RecR is a bacterial protein that takes part in recombinational DNA repair. The target here is RecR from Bacterioplanes sanyensis, in a sequence that may be only one domain of the protein.

Target sequence: MSKTSALSQLRQQLQRLPGVGENAAARWAQWLLVNRQGQALAEALKLALSLEPCSQCQRLAVGDDCPACADVADAVRVAVVVNEDQADRLLASGYPGYCFICHGRLSPTSGVGPAELGLAKLQQGPWQRVDAFFGDDVEDKATVLFLRQCFKGQAEVYHVTEEDGWRN

The binder is a 69-residue helical miniprotein.

Starting binder sequence: QAAIFEAFLEAAEERGLDPDDERLEALFAWVDRFFDGFGGAGADFSEEVIEEFVELFFEAVEEEEDEEQ

Predicted structure:
């Protein structure tokens, strides 16, 4: 640790990003440091990290007031989605319930379990209908199976594989 | 716990995998945390459901290995 240069540490941390290998991490580190081009990124990252996810829907970096959770038409319906882009598209299409963002799927190979997805928090909500927007990969199937078990006897869980399938 | 371990061993045995494989140790540790970490949250896991989850987890690992080869 004390012998590792700041450049080495930066490259090492960048390499931890999904899809970023050794060569990409080196290029990014150079770009960020040349002419201090990375200063604005560093400040934006610090600000985003200082704000908590929404306690209801887990939208990142919103702090105390999540605009996506205000004025929801169907307060007992929730869409469970993988990322914020999915949530944004669903809400823009007129989805009437909340959008709970897992930021992932259950994944033994990546070590992602129910705690990392916030599923205990999801289970505590007043849901009567859960629309689970996951595909057909094995990790998708595992996530939907888990949701069905969590809500057994509490809510109807629908596996929705297409974005407009919630209208049924 | 014993149902989780039995299901894990059955799935490994069906696949002809060595129970001493380091990859299986890591997978089991994750599977054990999966059920322990949520078992107190009110989820009720029958033996049949546990078996279904374990099967899916092995399939996920196999798909990753197939892509490497």
């Amino acid at each position: 640790m004390s012998k590792t240069s700041a450049l080495s540490q930066l490259r090492q941390q960048l390499q931890r990003l999904p899809g970023v290998g050794e060569n990409a991490a080196a290029r990014w580190a150079q770009w960020l440091l040349v002419n201090r081009q990375g200063q604005a990124l560093a400040e934006a990252l610090k600000l985003a990290l200082s704000l908590e996810p929404c306690s209801q829907c887990q939208r990142l970096a919103v702090g105390d007031d999540c605009p996506a959770c205000a004025d929801v038409a169907d307060a007992v319906r929730v869409a469970v989605v993988v990322n914020e882009d999915q949530a944004d598209r669903l809400l823009a299409s007129g989805y009437p319930g909340y959008c709970f963002i897992c930021h992932g799927r259950l994944s033994p190979t990546s070590g992602v379990g129910p705690a990392e997805l916030g599923l205990a928090k999801l289970q505590q909500g007043p849901w009567q209908r859960v629309d689970a927007f996951f595909g057909d990969d094995v990790e998708d199937k595992a996530t939907v199976l888990f949701l069905r078990q969590c809500f057994k006897g509490q809510a109807e869980v629908y596996h929705v594989t297409e974005e407009d399938g919630w209208r049924n | 716990q014993a149902a989780i371990f039995e299901a894990f061993l059955e799935a490994a045995e069906e696949r002809g995998l060595d129970p001493d494989d380091e990859r299986l140790e890591a997978l089991f540790a994750w599977v054990d945390r999966f059920f322990d970490g949520f078992g107190g949250a009110g989820a009720d896991f029958s033996e049949e459901v546990i078996e279904e989850f374990v099967e899916l987890f092995f399939e996920a690992v196999e798909e990753e290995e197939d892509e490497e080869q």

Everything below is computed: the structures, contacts and rankings are predictions, and no assay stands behind them.

The site poses a mixed chemical problem. One part is a loop running from Leu106 to Gly113, with Pro108, Thr109, two glycines and exposed backbone. Beside it lies a greasy helical surface formed by the target's Pro114, Leu119, Ala120, Val138, Ala142, Leu145 and Phe146. Polar and charged groups, among them Gln123, Glu139, Lys141 and Gln149, border that surface. A binder has to bury the greasy part without stranding the polar groups around it.

The starting binder meets this site with two helices and the loop between them. Helix 2 supplies Trp30, Phe34 and Phe38; the loop supplies Phe45; helix 3 supplies a long row from Val49 to Glu64. Each mutant below is built on the working design, which is the best-ranked binder at that point.

**Mutant 1: L56T and E63D**

The changes L56T and E63D, both in helix 3, are together predicted to be severely damaging, and the working design stays as it was. Before them, the binder's Leu56 packs against the target's Val138, Lys141 and Ala142, while Glu63 lies against Val138. Afterwards the model gives no dependable placement for either residue. Threonine is smaller and more polar than leucine, which probably suits this greasy patch less well, though the pair cannot be separated.

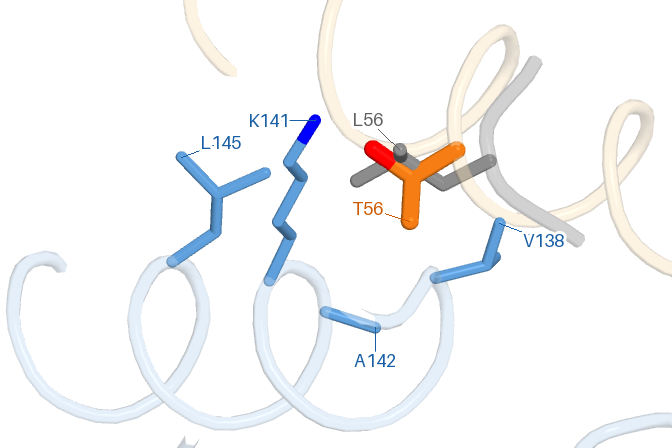
Close-up of L56T, with the old side chain in gray, the new one in orange and the target's Val138, Lys141, Ala142 and Leu145 in blue. In every panel, a dashed line is a polar contact in that particular model; the discussion ignores those that don't recur across predictions.

**Mutant 2: F57G and E64L**

With F57G and E64L in helix 3, predicted affinity falls steeply, so neither change is kept. In the working design, Phe57 covers the target's Pro108, and the side chain of Glu64 both touches and hydrogen-bonds Thr109. The mutant's own contacts cannot be read with any confidence. Glycine has no side chain to cover a proline and leucine cannot hydrogen-bond through its side chain, so either loss may contribute.

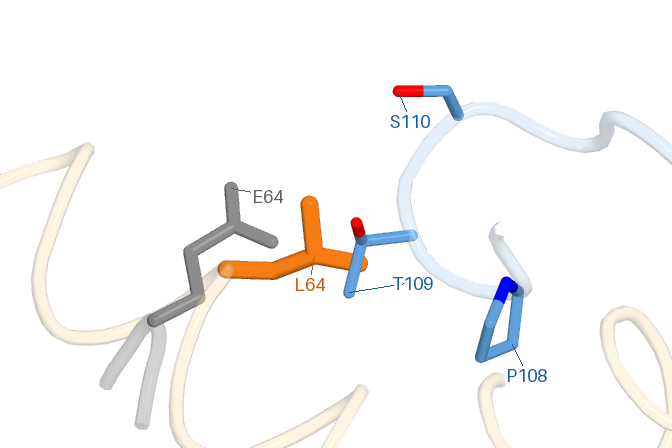
Close-up of E64L, with the variant laid onto the earlier design's pose and the target's Pro108, Thr109 and Ser110 drawn.

**Mutant 3: F34N and F57L**

F34N in helix 2 and F57L in helix 3 make a mutant that ranks worse than the working design, which is retained. Phe34 sits among the target's Leu106, Pro114 and Phe146; Asn34 keeps only Pro114. Leu57 still covers Pro108. Elsewhere, Trp30 loses its hydrogen bond to the backbone of Gly111, and Phe38 no longer reaches Leu119 or Ala120. A likely factor is the small, polar asparagine in a greasy pocket.

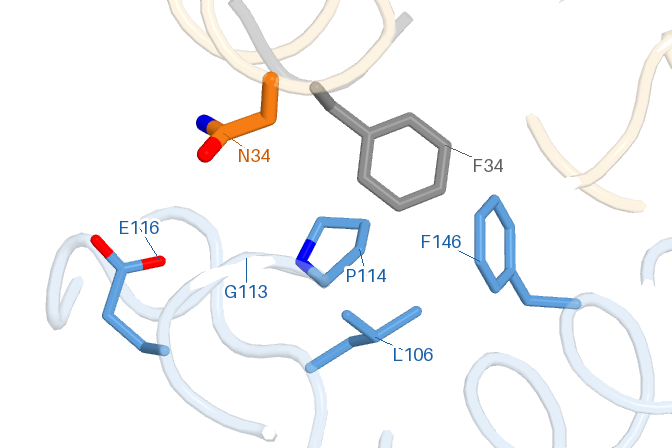
Close-up of F34N, with the target's Leu106, Gly113, Pro114, Glu116 and Phe146 drawn.

**Mutant 4: F34Y and A60I**

The pair F34Y and A60I is predicted to bind much worse, and the working design does not change. Tyr34 touches the same three target residues as Phe34 did. Ile60, in helix 3, keeps Pro108 and adds Val138 and Glu139. Arg33 gains a salt bridge with the target's Glu116, but Trp30 loses its hydrogen bond to the Gly111 backbone, and the binder's Glu64 now lies near Glu139, a like charge. That repulsion may cost something, yet the contacts do not account for so large a drop.

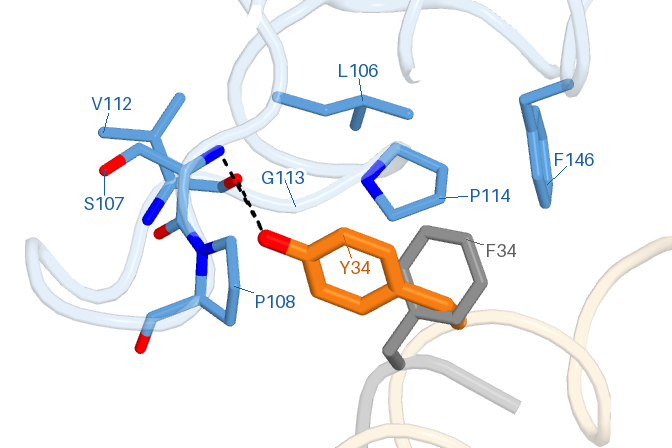
Close-up of F34Y, with the target's Leu106, Ser107, Pro108, Val112, Gly113, Pro114 and Phe146 drawn.

**Mutant 5: D44P and F45D**

D44P and F45D, neighbors in the loop between the helices, are predicted to be tolerated: the mutant ranks about level with the working design and is not carried forward. Asp44 has no steady contact, and Pro44 only grazes the target's Gln149. Phe45 lies against Phe146 and Gln149, whereas Asp45 turns to Lys152 and forms a salt bridge. This new charge pairing may offset the lost aromatic contact. Trp30 also gives up Ser107 and Gly111, while Arg33 picks up Gly111 and Gly113.

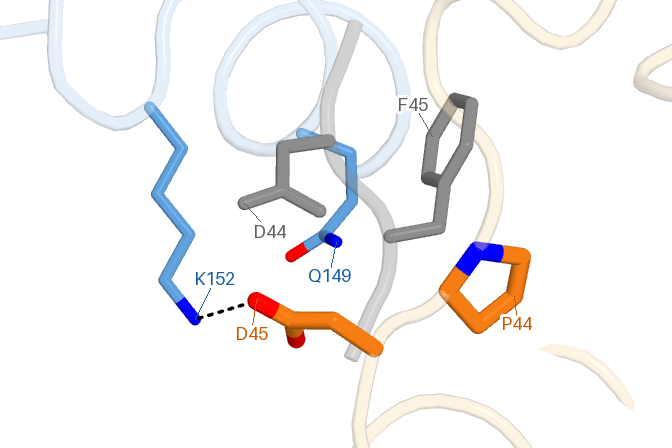
Close-up of D44P and F45D, with the old binder laid onto the new pose and the target's Gln149 and Lys152 drawn.

**Mutant 6: F34Y and E64N**

Combining F34Y in helix 2 with E64N in helix 3 is predicted to diminish binding greatly; both are dropped. In the working design, Phe34 fills the space between the target's Leu106, Pro114 and Phe146, and Glu64 hydrogen-bonds Thr109. No reliable contacts can be read for Tyr34 or Asn64. One possibility is that tyrosine's added hydroxyl is poorly accommodated in greasy surroundings, but the model does not show this, and E64N may share the blame.

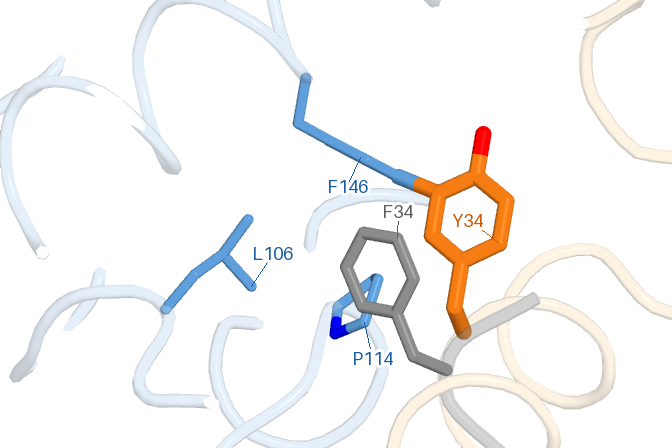
Close-up of F34Y, with the target's Leu106, Pro114 and Phe146 drawn.

**Mutant 7: L27F and F45W**

Predicted affinity falls with L27F, near the start of helix 2, and F45W, in the loop. The working design therefore stands. Leu27 only brushes the target's Pro108, and Phe27 makes no steady contact at all. Trp45 keeps both of Phe45's neighbors, Phe146 and Gln149. The visible losses are at Trp30, which gives up Gly111, Val112 and its backbone hydrogen bond. Larger aromatics may disturb the fit here, but which change matters is unresolved.

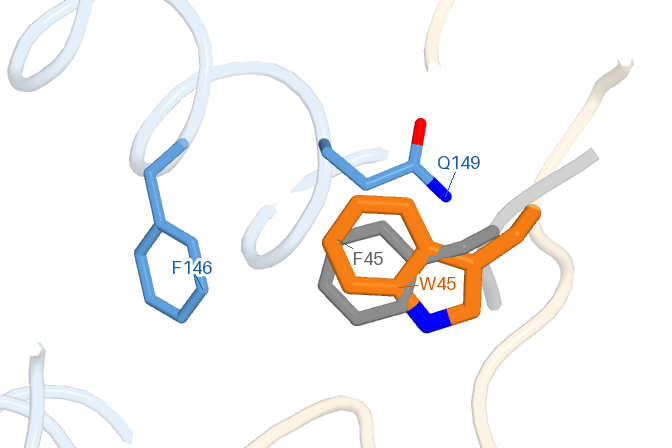
Close-up of F45W, with the target's Phe146 and Gln149 drawn.

**Mutant 8: R33N and E52W**

R33N in helix 2 and E52W in helix 3 together are predicted to be highly damaging, and the working design is kept. Arg33 lies loosely beside the target's Gly111, and Glu52 packs along Leu145. The mutant has no trustworthy pose at either position. Tryptophan is far bulkier than glutamate and may not fit beside Leu145, though this remains a guess.

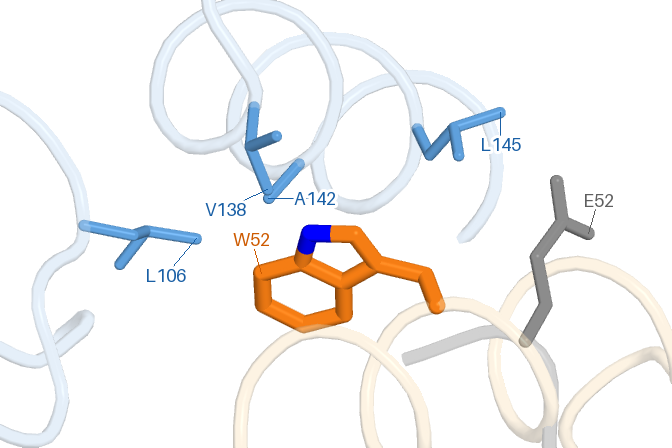
Close-up of E52W, with the target's Leu106, Val138, Ala142 and Leu145 drawn.

**Mutant 9: W30N and V49Y**

The mutant with W30N in helix 2 and V49Y in helix 3 is predicted to bind worse, so the working design remains. Trp30 lies over the target's Ser107, Pro108, Gly111 and Val112 and hydrogen-bonds the Gly111 backbone; Asn30 retains only loose contact with Pro108 and Thr109. Tyr49 keeps Gln149 and adds Leu145. The loss of a broad aromatic surface over the loop plausibly outweighs that gain.

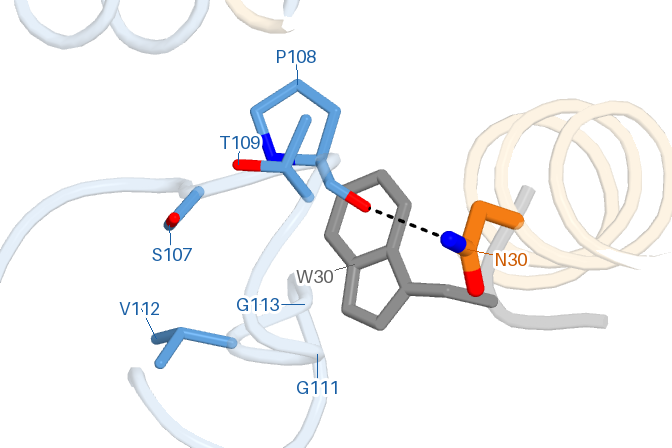
Close-up of W30N, with the target's Ser107, Pro108, Thr109, Gly111, Val112 and Gly113 drawn.

**Mutant 10: W30Y and A43V**

W30Y in helix 2 and A43V in the loop are together predicted to be advantageous, and both enter the working design. Tyr30 touches the same four target residues as Trp30, and its side-chain hydrogen bond moves from the backbone of Gly111 to that of Val112. Neither Ala43 nor Val43 makes steady contact. Arg33 gains a hydrogen bond to the Gly111 backbone, and Val61 reaches Pro108. Tyrosine, both aromatic and polar, suits this loop, but the share owed to each change is unknown.

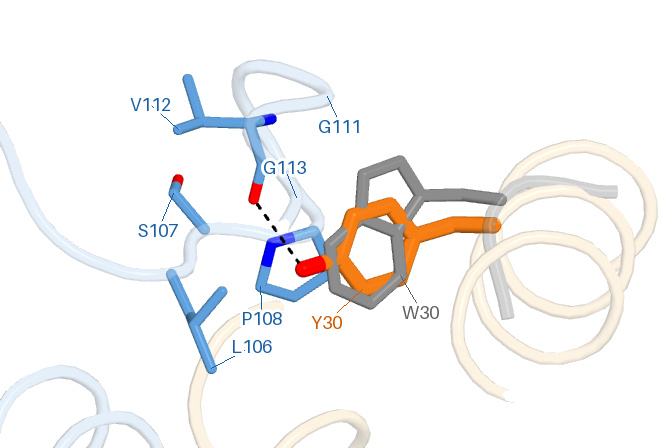
Close-up of W30Y, with the target's Leu106, Ser107, Pro108, Gly111, Val112 and Gly113 drawn.

**Mutant 11: A41M and E64H**

A41M, at the end of helix 2, and E64H, in helix 3, are predicted to boost binding, and the working design now takes on both. Ala41 has no steady contact beforehand. Met41 packs among the target's Leu119, Ala120, Gln123 and Phe146, and its backbone hydrogen-bonds Gln123. His64 stays against Thr109, as Glu64 did. The long, greasy methionine probably helps by covering surface that alanine leaves open, although the effect of E64H is not isolated.

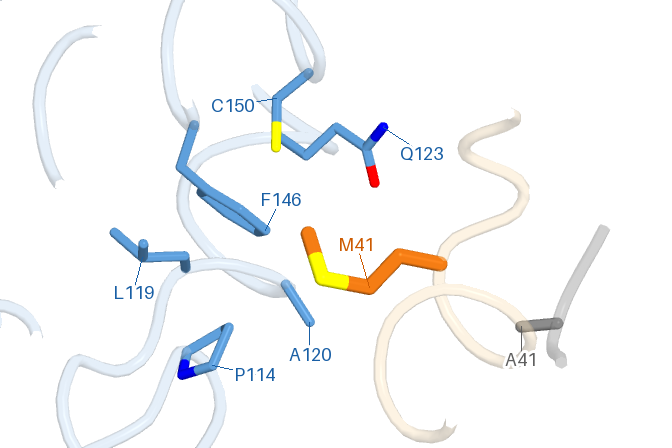
Close-up of A41M, with the old binder laid onto the new pose and the target's Pro114, Leu119, Ala120, Gln123, Phe146 and Cys150 drawn.

**Mutant 12: V49E and E51A**

V49E and E51A, both early in helix 3, give a mutant that ranks worse, and neither is adopted. Val49 rests on the target's Gln149. Glu49 keeps that contact, adds a hydrogen bond to Gln149 and forms a salt bridge with Lys152. Residue 51 has no steady contact before or after. On contacts alone the mutant looks improved, so they do not explain its lower rank.

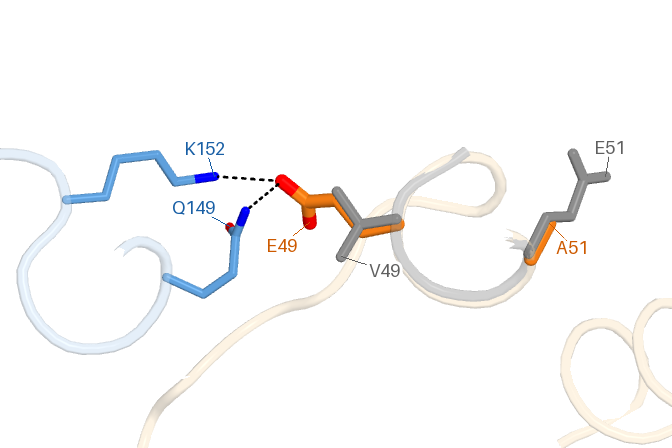
Close-up of V49E and E51A, with the target's Gln149 and Lys152 drawn.

**Mutant 13: G40A and V49E**

When V49E is paired with G40A, near the end of helix 2, binding is predicted to diminish by a wide margin, and the working design is unchanged. Glu49 again gains its hydrogen bond to the target's Gln149 and its salt bridge with Lys152. Neither Gly40 nor Ala40 steadily touches the target. The contacts leave the result unexplained.

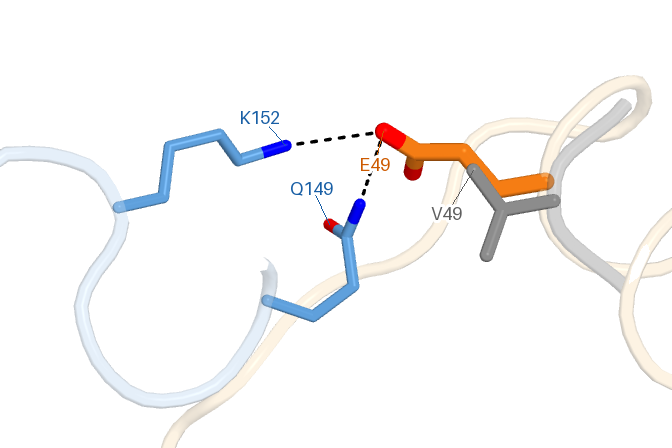
Close-up of V49E, with the target's Gln149 and Lys152 drawn.

**Mutant 14: V49E and F57L**

V49E with F57L, both in helix 3, is predicted to be strongly damaging, and the working design holds. Glu49 makes the same polar contacts with the target's Gln149 and Lys152, and Leu57 still covers Pro108. Other contacts go: Leu27 leaves Pro108, Tyr30 leaves Val112, and Met41 loses its backbone hydrogen bond to Gln123. Those losses fit the poorer rank, but do not show which change causes them.

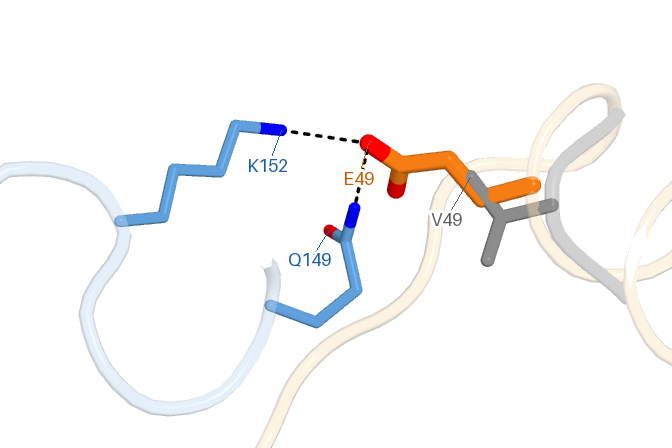
Close-up of V49E, with the target's Gln149 and Lys152 drawn.

**Mutant 15: E52M and V61N**

E52M and V61N, in helix 3, produce a mutant that ranks far worse, leaving the working design in place. Met52 keeps the target's Leu145 and adds Ala142. Asn61, however, only skims Thr109, where Val61 packs on both Pro108 and Thr109. The whole binder shifts, and Tyr30 loses Gly111 and its hydrogen bond to the Val112 backbone. Polar asparagine is probably a poor substitute for valine beside a proline.

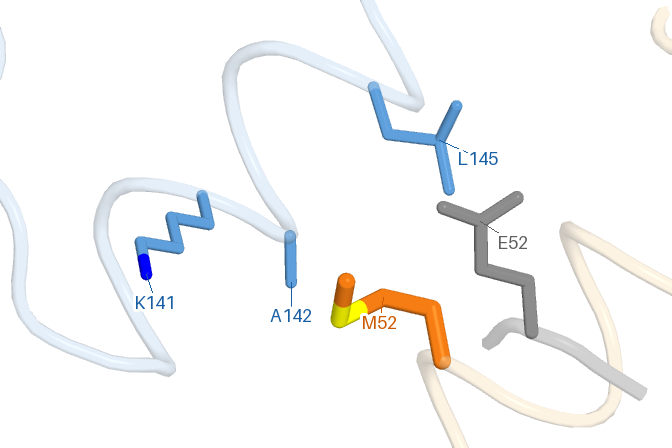
Close-up of E52M, with the target's Lys141, Ala142 and Leu145 drawn.

**Mutant 16: L27I and Y30R**

L27I and Y30R, both in helix 2, are predicted to lower affinity, and neither is carried forward. Leu27 packs on the target's Pro108; Ile27 makes no steady contact. Tyr30 spans Ser107, Pro108, Gly111 and Val112, but Arg30 holds only Thr109, with a hydrogen bond to its backbone. Phe34 also leaves Phe146, and Val61 loses Pro108 and Thr109. Arginine lacks the aromatic ring that covers this loop, a likely part of the cost.

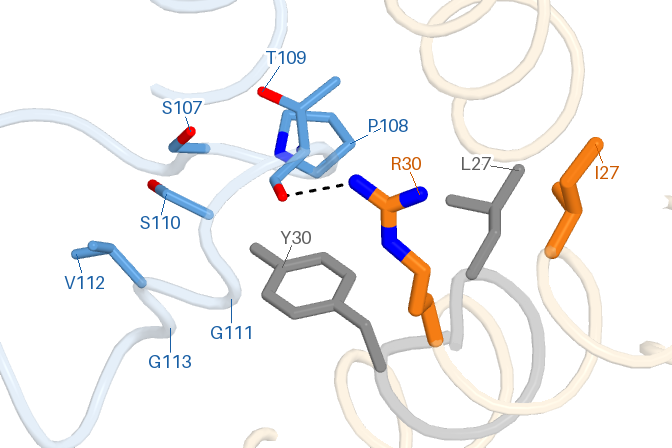
Close-up of L27I and Y30R, with the target's Ser107, Pro108, Thr109, Ser110, Gly111, Val112 and Gly113 drawn.

**The best design and what the site favors**

The best-ranked binder is the one from mutant 11. It carries W30Y, A41M, A43V and E64H, and is predicted to bind far better than the starting design.

Final binder sequence: QAAIFEAFLEAAEERGLDPDDERLEALFAYVDRFFDGFGGMGVDFSEEVIEEFVELFFEAVEEHEDEEQ

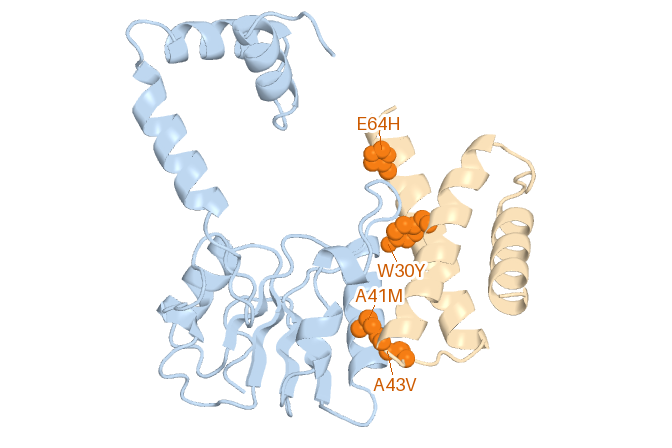
The whole final complex, with the target in pale blue, the binder in pale orange and the side chains that differ from the start shown as orange spheres.

The predictions favor a binder that covers the target's loop and greasy helices together. At position 30, they favor an aromatic side chain that can also hydrogen-bond to the loop backbone: tyrosine ranks well, while asparagine and arginine appear only in poorer mutants. Position 34 favors phenylalanine between Leu106, Pro114 and Phe146; asparagine and tyrosine both accompany losses. Position 41 favors a long, greasy side chain such as methionine over Leu119, Ala120 and Phe146.

In helix 3, Leu56 against Val138 and Ala142, and Phe57 and Val61 against Pro108, are best left greasy, though each was changed only alongside another residue. Leucine at 57 keeps the proline contact, yet both mutants carrying it rank worse. Position 64 accepts histidine beside Thr109, while leucine and asparagine occur only in much poorer pairs.

Some lessons are cautionary. Glutamate at 49 gains a salt bridge with Lys152 but ranks worse in all three pairings, so an added polar contact does not ensure a better prediction. Replacing Glu52 with tryptophan or methionine also coincides with large losses. The loop at 44 and 45 seems more forgiving, since proline and aspartate together leave the ranking about level. Because every mutant carries two changes, these preferences remain provisional until each is tested alone.